A glycine in a surface loop, its backbone open to hydrogen bonding, marked the site on the target, an (R)-specific enoyl-CoA hydratase from the Bacteroidota/Chlorobiota group. Beside this loop lay β-strands bearing a mixture of charged, polar and small hydrophobic side chains.

Target sequence: MLKVGDTYEMPFSLTQEQVNAFAELSGDKNPVHIDATFAANTSFKKPIVHGIFSAAIFSRILGTIFPGDGTIYLGQTLQFKRPVYPGEDYQARVEVVSLDGRSSATITTVLTHVATGKAVIEGEAKVMHKELIP

Starting nanobody (VHH) sequence: QGQLVESGGGLVQPGGSLRLSCADAGDISRPYWYAWYRQAPGKERELVARIFSDGFTYYADFVKGRFTISRDNAKSTLYLQMNSLKPEDTAMYYCAREDSSEPDKLYWGQGTRVTVSA

The two are predicted to dock like this:
């Protein structure tokens, strides 16, 4: 049973190949994500991961690990504070901050760049699970 | 809020070992991460290692397996075990932690000096 203050953390990294695959799947082919020459002429200097794709780690955690299988993902807020680069290491953290007593939880979701220690994504998820959330 | 106090620095011969400690006095919360940084004379402060609250660690490339960062959450203490020390490791070593109440604000210790020379 999930409790307020429970946390889960895991490392996270994406390759350029995965970013390219997401661009094809989603149709978001903005060259800043997939064209090294184009990205070199931006302030990012090299391709960046789609912000929304970087946040997919939270769906993976919530839906398959913590709380796990059967979790219903009701909502998510996201602030994209800093770019996410393919090939660099990140740490995802989720923390249960409230329970409504009707099988629903509010969970903070943060992605941190390992080398700098700075948050690159912040937000909150709302999730439901009939068996794992009180 | 919390004061970081490093200790364990000193003079050591090449190939030697030191264990640095950092006490996080007055802070009973568990910061999301702690880190060790170093600054050699005339150089910018650089990351040595970072450790997250779940025990996940990150090391700068120059460490090459020679150093081990660890934390004791019950004692609010951070450690750096430094083995196979080289003259290039001579620097002031600082511990740091994040501030979860003010994102991206770091707290720094005063530093402890490590000198590696014959």

Residues were numbered sequentially along each chain, not by an antibody scheme. Each mutant was made from and compared with the best design so far, called the reference. All structures and binding effects were computed rather than measured, and may be mistaken.

## Mutant 1: positions 32 and 33

For p.Tyr32Phe + p.Trp33Phe, the predicted verdict was neutral. In the starting CDR1, Tyr32 rested against target Glu9, Arg93 and Thr112, while Trp33 lay on target Gly117 and hydrogen-bonded to its backbone. Phenylalanine kept both positions aromatic but removed their side-chain hydrogen-bond donors. The mutant could not be placed reliably, so contacts could not explain the tie, and the starting design remained the reference.

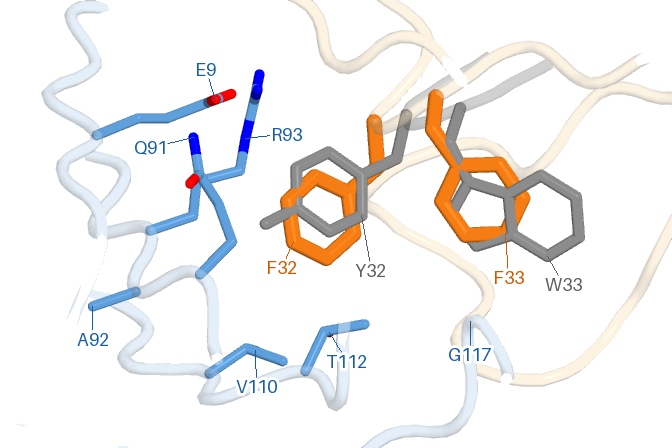
The p.Tyr32Phe + p.Trp33Phe swaps near target Glu9, Arg93, Thr112 and Gly117, with old side chains gray, new ones orange and target residues blue. Here and below, any dashes link polar atoms that lie close in one sampled model; the description keeps to bonds found in a majority of the models.

## Mutant 2: position 33

Binding was evaluated for p.Trp33Tyr, which was predicted to help. Tyrosine preserved both the packing against target Gly117 and the bond to its backbone. Elsewhere, binder Tyr32 gained a hydrogen bond to target Thr112, while binder Arg50 and Phe56 lost their packing against target Thr116 and Gln91, respectively. A smaller ring that could still donate a hydrogen bond may have fitted the loop better. The swap was carried forward.

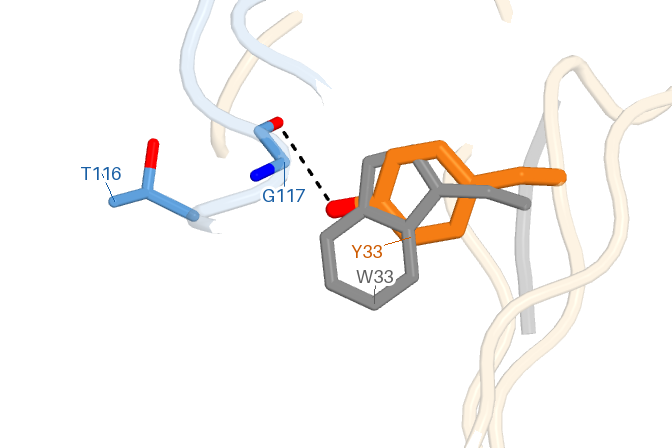
The p.Trp33Tyr swap beside target Thr116 and Gly117.

## Mutant 3: positions 32 and 100

Carrying p.Tyr32Leu + p.Ser100Asn, the modelled complex appeared less stable than the reference. Leucine touched target Arg93 and Val110 but gave up the tyrosine's contacts with Glu9, Gln91 and Thr112. In CDR3, asparagine kept the serine's hydrogen bond to target Glu95 and added bonds to Arg93 and Thr108. Despite this richer network the pair was dropped, and neither swap could be blamed alone.

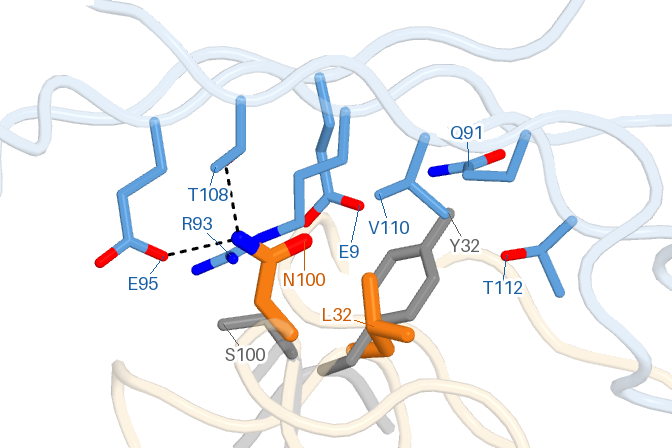
The p.Tyr32Leu + p.Ser100Asn swaps among target Arg93, Glu95, Thr108, Val110 and Thr112.

## Mutant 4: position 50

After p.Arg50Gln, the binder was predicted to hold the target far more loosely than the reference did. Arg50, in CDR2, had hydrogen-bonded to the backbone of target Val114 and Ala115. Glutamine is shorter and uncharged, and probably could not engage the loop as the guanidinium group had. No dependable binding arrangement emerged.

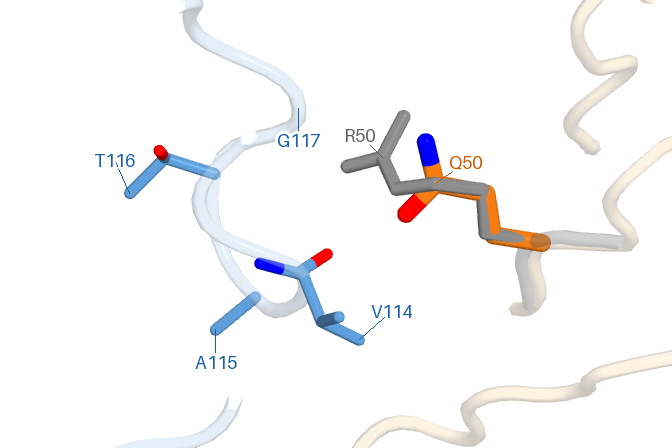
The p.Arg50Gln mutant laid onto the reference pose, beside target Val114 to Gly117.

## Mutant 5: position 32

The computed verdict on p.Tyr32Thr was a large gain. The CDR1 tyrosine had spread across target Glu9, Gln91, Arg93 and Thr112, hydrogen-bonding to the last, whereas threonine only grazed Thr112. The contacts alone therefore did not explain the gain. One possibility was that the bulky ring had crowded the strands and that a small side chain let its neighbours settle. This mutant became the reference.

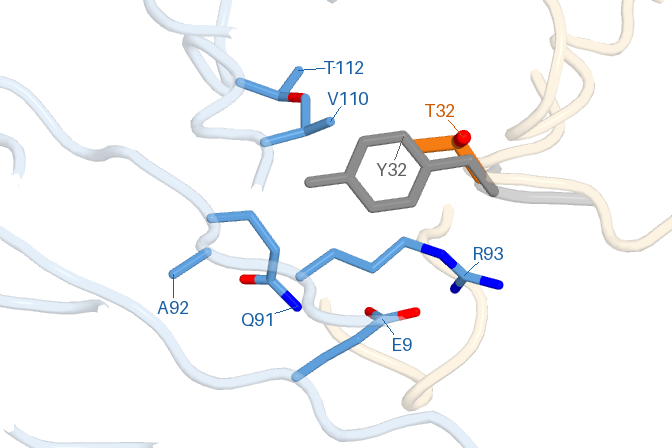
The p.Tyr32Thr swap facing target Glu9, Gln91, Arg93 and Thr112.

## Mutant 6: positions 50 and 56

When evaluated, p.Arg50Tyr + p.Phe56Leu greatly hurt predicted binding. In the reference CDR2, Arg50 bonded to the backbone of target Val114, Ala115 and Thr116 and lay against Gly117, while binder Phe56 touched target Val114. The mutant had no trustworthy pose. A rigid phenol was unlikely to reproduce the arginine's bonds, although losing the ring at position 56 may also have contributed.

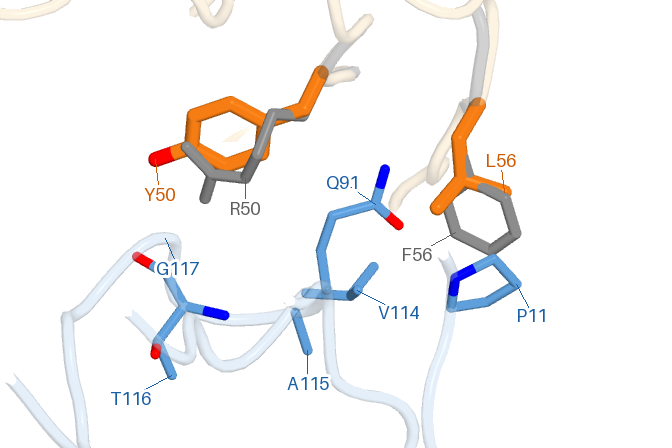
The p.Arg50Tyr + p.Phe56Leu mutant overlaid on the reference pose, with target Pro11, Gln91 and Val114 to Gly117.

## Mutant 7: position 53

With p.Ser53Ile, the modelled complex appeared much less stable than the reference. The CDR2 serine had hydrogen-bonded to target Glu9 and Arg93, oppositely charged residues on the strands. Isoleucine made only marginal contact with Glu9. The loss plausibly came from replacing a small hydroxyl, able to both donate and accept hydrogen bonds, with hydrocarbon in a charged setting.

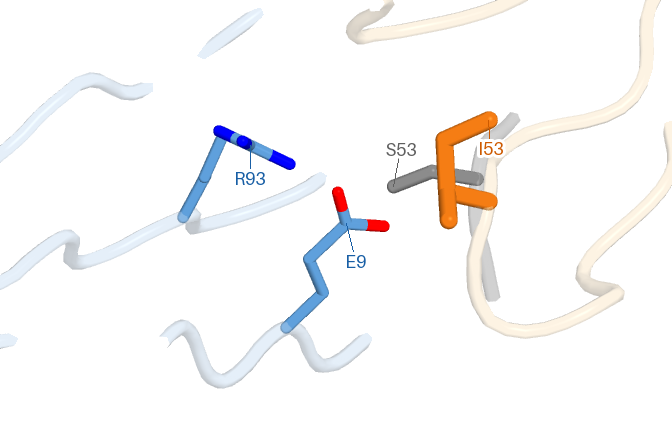
The p.Ser53Ile swap next to target Glu9 and Arg93.

## Mutant 8: position 104

After p.Asp104Ile, the binder's expected grip was far weaker than that of the reference. This CDR3 aspartate had formed salt bridges with target Lys81 and Arg82, leaned on Lys118 and bonded to the backbone of Ala119. Isoleucine could supply none of the polar interactions, and the mutant's placement was uncertain. Those attractions apparently outweighed any repulsion between the aspartate and nearby target Glu122.

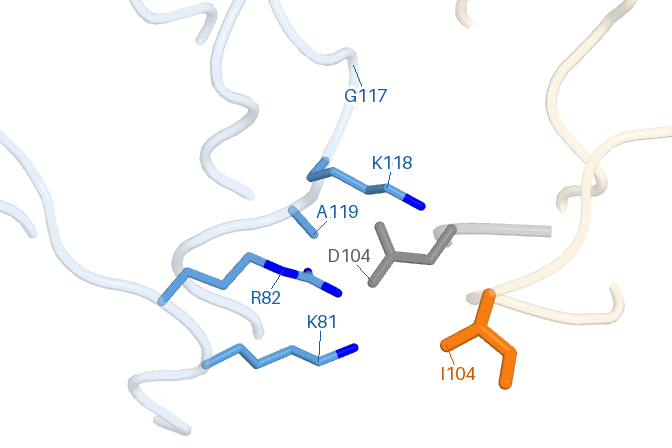
The p.Asp104Ile mutant laid onto the reference pose, near target Lys81, Arg82, Lys118 and Ala119.

## Mutant 9: position 103

For p.Pro103Val, the prediction was neutral. Proline and valine both sat against target Glu122, suggesting that this CDR3 position did not require the proline ring. Valine, similar in size, reached no new partner and was not retained.

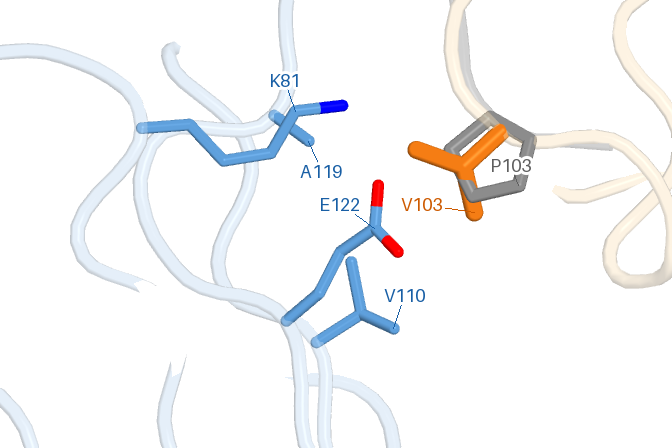
The p.Pro103Val swap with target Lys81, Val110, Ala119 and Glu122.

## Mutant 10: positions 58 and 98

Binding was computed for p.Tyr58Asn + p.Glu98Tyr, which hurt it severely. Tyr58 in CDR2 had covered target Val114 and Ala115, whereas Glu98 in CDR3 only brushed target Gly117. No reliable complex was obtained. Either the loss of hydrophobic cover or the added bulk near the loop could have been responsible.

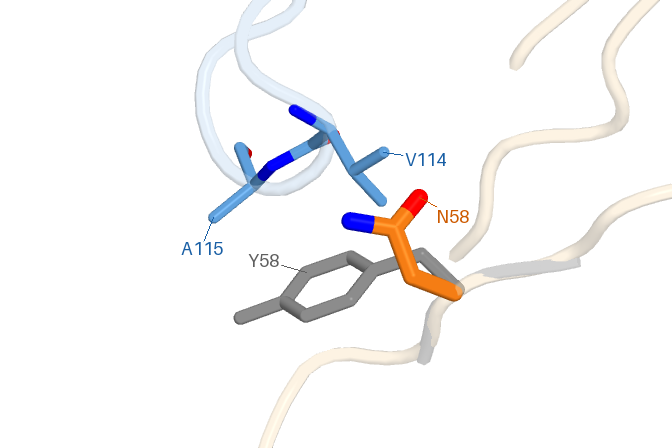
The p.Tyr58Asn swap superimposed on the reference pose, beside target Val114 and Ala115.

## Mutant 11: position 100

Carrying p.Ser100Gln, the predicted complex appeared less stable than the reference. The serine's hydrogen bond to target Glu95 disappeared. Glutamine instead bonded to target Thr108 and to both the side chain and backbone of Arg93, and pressed against Arg93 and Val110. These contacts may not have repaid the lost bond and the cost of fixing a longer, flexible side chain in place.

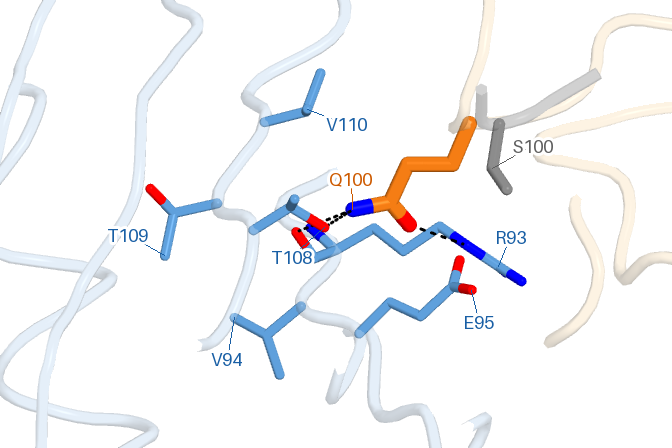
The p.Ser100Gln swap among target Arg93, Glu95, Thr108 and Val110.

## Mutant 12: positions 33 and 54

After p.Tyr33Phe + p.Asp54Asn, the binder was predicted to hold on more loosely than the reference. Phenylalanine stayed against target Gly117 but lost the bond to its backbone. In CDR2, asparagine kept the hydrogen bond to target Gln91, removed a like-charge pairing with target Glu9 and bonded to that residue through its own backbone. Binder Phe56 also regained contact with target Gln91. The missing tyrosine hydroxyl was a plausible cause, but the swaps were not separated here.

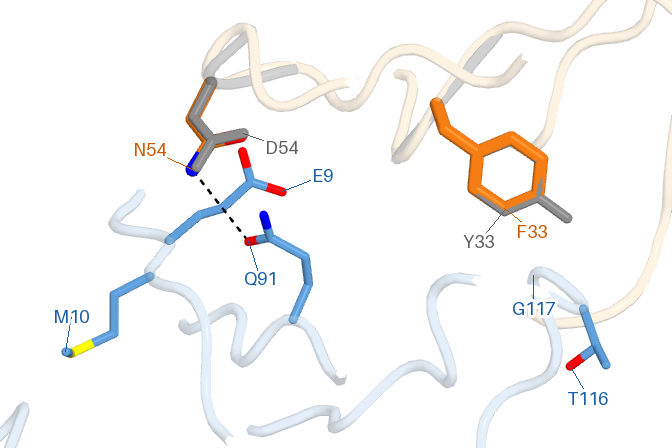
The p.Tyr33Phe + p.Asp54Asn swaps with target Glu9, Gln91, Thr116 and Gly117.

## Mutant 13: positions 52 and 103

The predicted verdict on p.Phe52Tyr + p.Pro103His was a large loss. Phe52 in CDR2 had nestled among target Gln91, Thr112 and Val114, and binder Pro103 had touched target Glu122. The added hydroxyl may have lacked room, or histidine may have disturbed CDR3. Without a credible pose, the cause remained open.

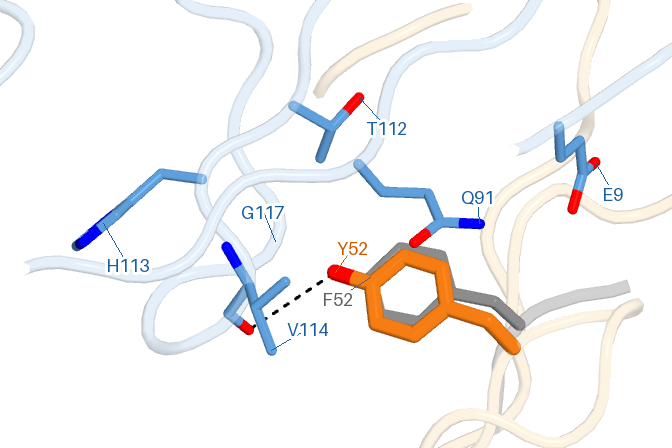
The p.Phe52Tyr swap near target Gln91, Thr112 and Val114.

## Mutant 14: position 50

Binding was evaluated for p.Arg50Glu, which was predicted to hurt it greatly. Glutamate could not donate the hydrogen bonds that arginine had made to the backbone of target Val114, Ala115 and Thr116, and the mutant could not be positioned with confidence. Together with the glutamine and tyrosine mutants, this suggested that the loop's carbonyls favoured a long, positively charged donor.

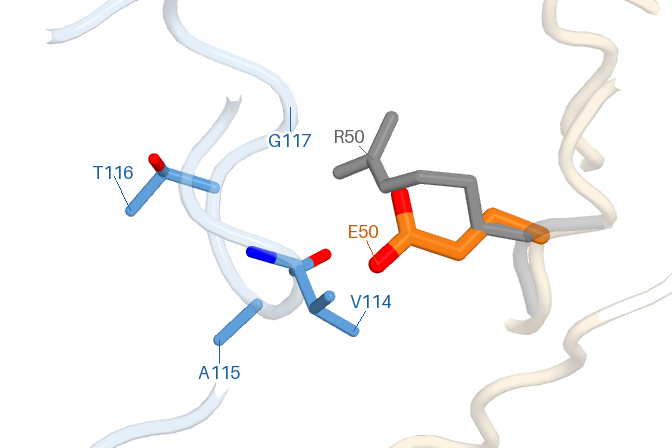
The p.Arg50Glu mutant laid onto the reference pose, facing target Val114 to Gly117.

## Mutant 15: position 54

With p.Asp54Ser, the computed complex appeared far less stable than the reference. Like asparagine, serine kept the packing against target Glu9 and the bond to Gln91, relieved the like-charge pairing and bonded to Glu9 through its backbone. Binder Phe56 again met target Gln91. These seemingly favourable contacts did not explain the loss, which also raised the possibility that p.Asp54Asn had contributed to the earlier one.

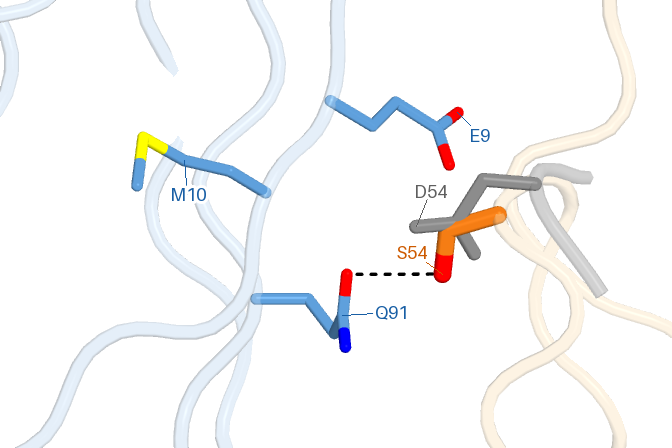
The p.Asp54Ser swap beside target Glu9, Met10 and Gln91.

## Mutant 16: position 58

After p.Tyr58Leu, the binder was expected to hold the target much more loosely than the reference did. The tyrosine had lain over target Val114 and Ala115, and the mutant gave no dependable pose. Because leucine is also hydrophobic, the result pointed to the reach, flat ring or hydroxyl of tyrosine, consistent with the earlier mutant carrying asparagine here.

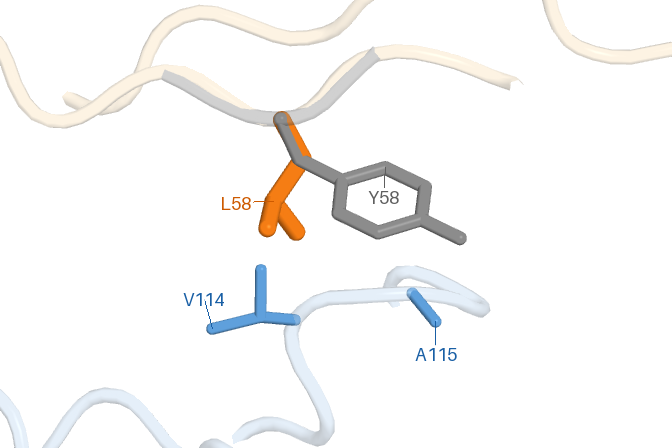
The p.Tyr58Leu mutant overlaid on the reference pose, with target Val114 and Ala115.

## Mutant 17: positions 56 and 103

For p.Phe56Tyr + p.Pro103Leu, the computed verdict was a gain. Tyrosine retained the contact with target Val114 and extended to Pro11. Leucine kept the contact with target Glu122 and also reached Val110 and Ala119, which the shorter valine had not. Broader packing in CDR2, CDR3 or both probably accounted for the improvement, and the swaps were kept together.

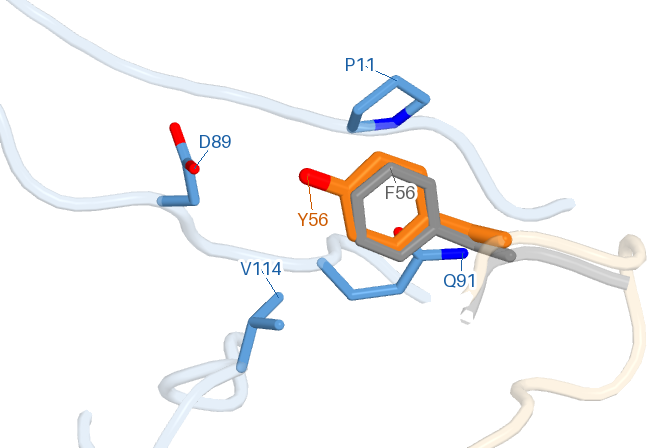
The p.Phe56Tyr swap among target Pro11, Asp89, Gln91 and Val114.

## The resulting design

The best design carried p.Tyr32Thr + p.Trp33Tyr + p.Phe56Tyr + p.Pro103Leu. It was predicted to bind far better than the start, and its interface was modelled with confidence.

Final sequence: QGQLVESGGGLVQPGGSLRLSCADAGDISRPTYYAWYRQAPGKERELVARIFSDGYTYYADFVKGRFTISRDNAKSTLYLQMNSLKPEDTAMYYCAREDSSELDKLYWGQGTRVTVSA

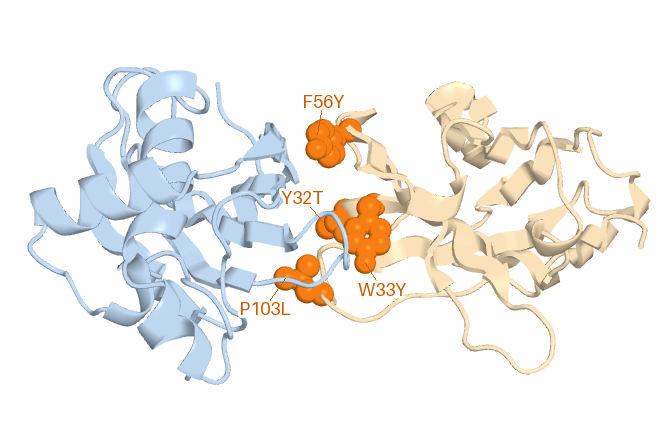
The whole final complex, with the target pale blue, the binder pale orange and side chains that differ from the start as orange spheres.

## What the predictions favoured

At the target's Val114 to Gly117 loop, the predictions favoured hydrogen-bond donors for the backbone, surrounded by aromatic rings. Binder Arg50 and Tyr33 supplied the bonds, while Phe52, Tyr56 and Tyr58 gathered around target Val114. At the target's Lys81 and Arg82 they favoured an acid, binder Asp104. Its neighbour Leu103 added hydrophobic reach, although its benefit was seen only together with Tyr56.

Over the strands, short polar side chains fared best: threonine at binder position 32, Ser53 for target Glu9 and Arg93, and binder Ser100 for target Glu95. Binder Asp54 was preferred at target Gln91 despite the acidic residue nearby.

The predictions argued against replacing binder Arg50, Asp54 or Tyr58, putting hydrophobic side chains at positions 53 or 104, and adding bulk at positions 32 or 100, even where a larger residue would touch more of the target.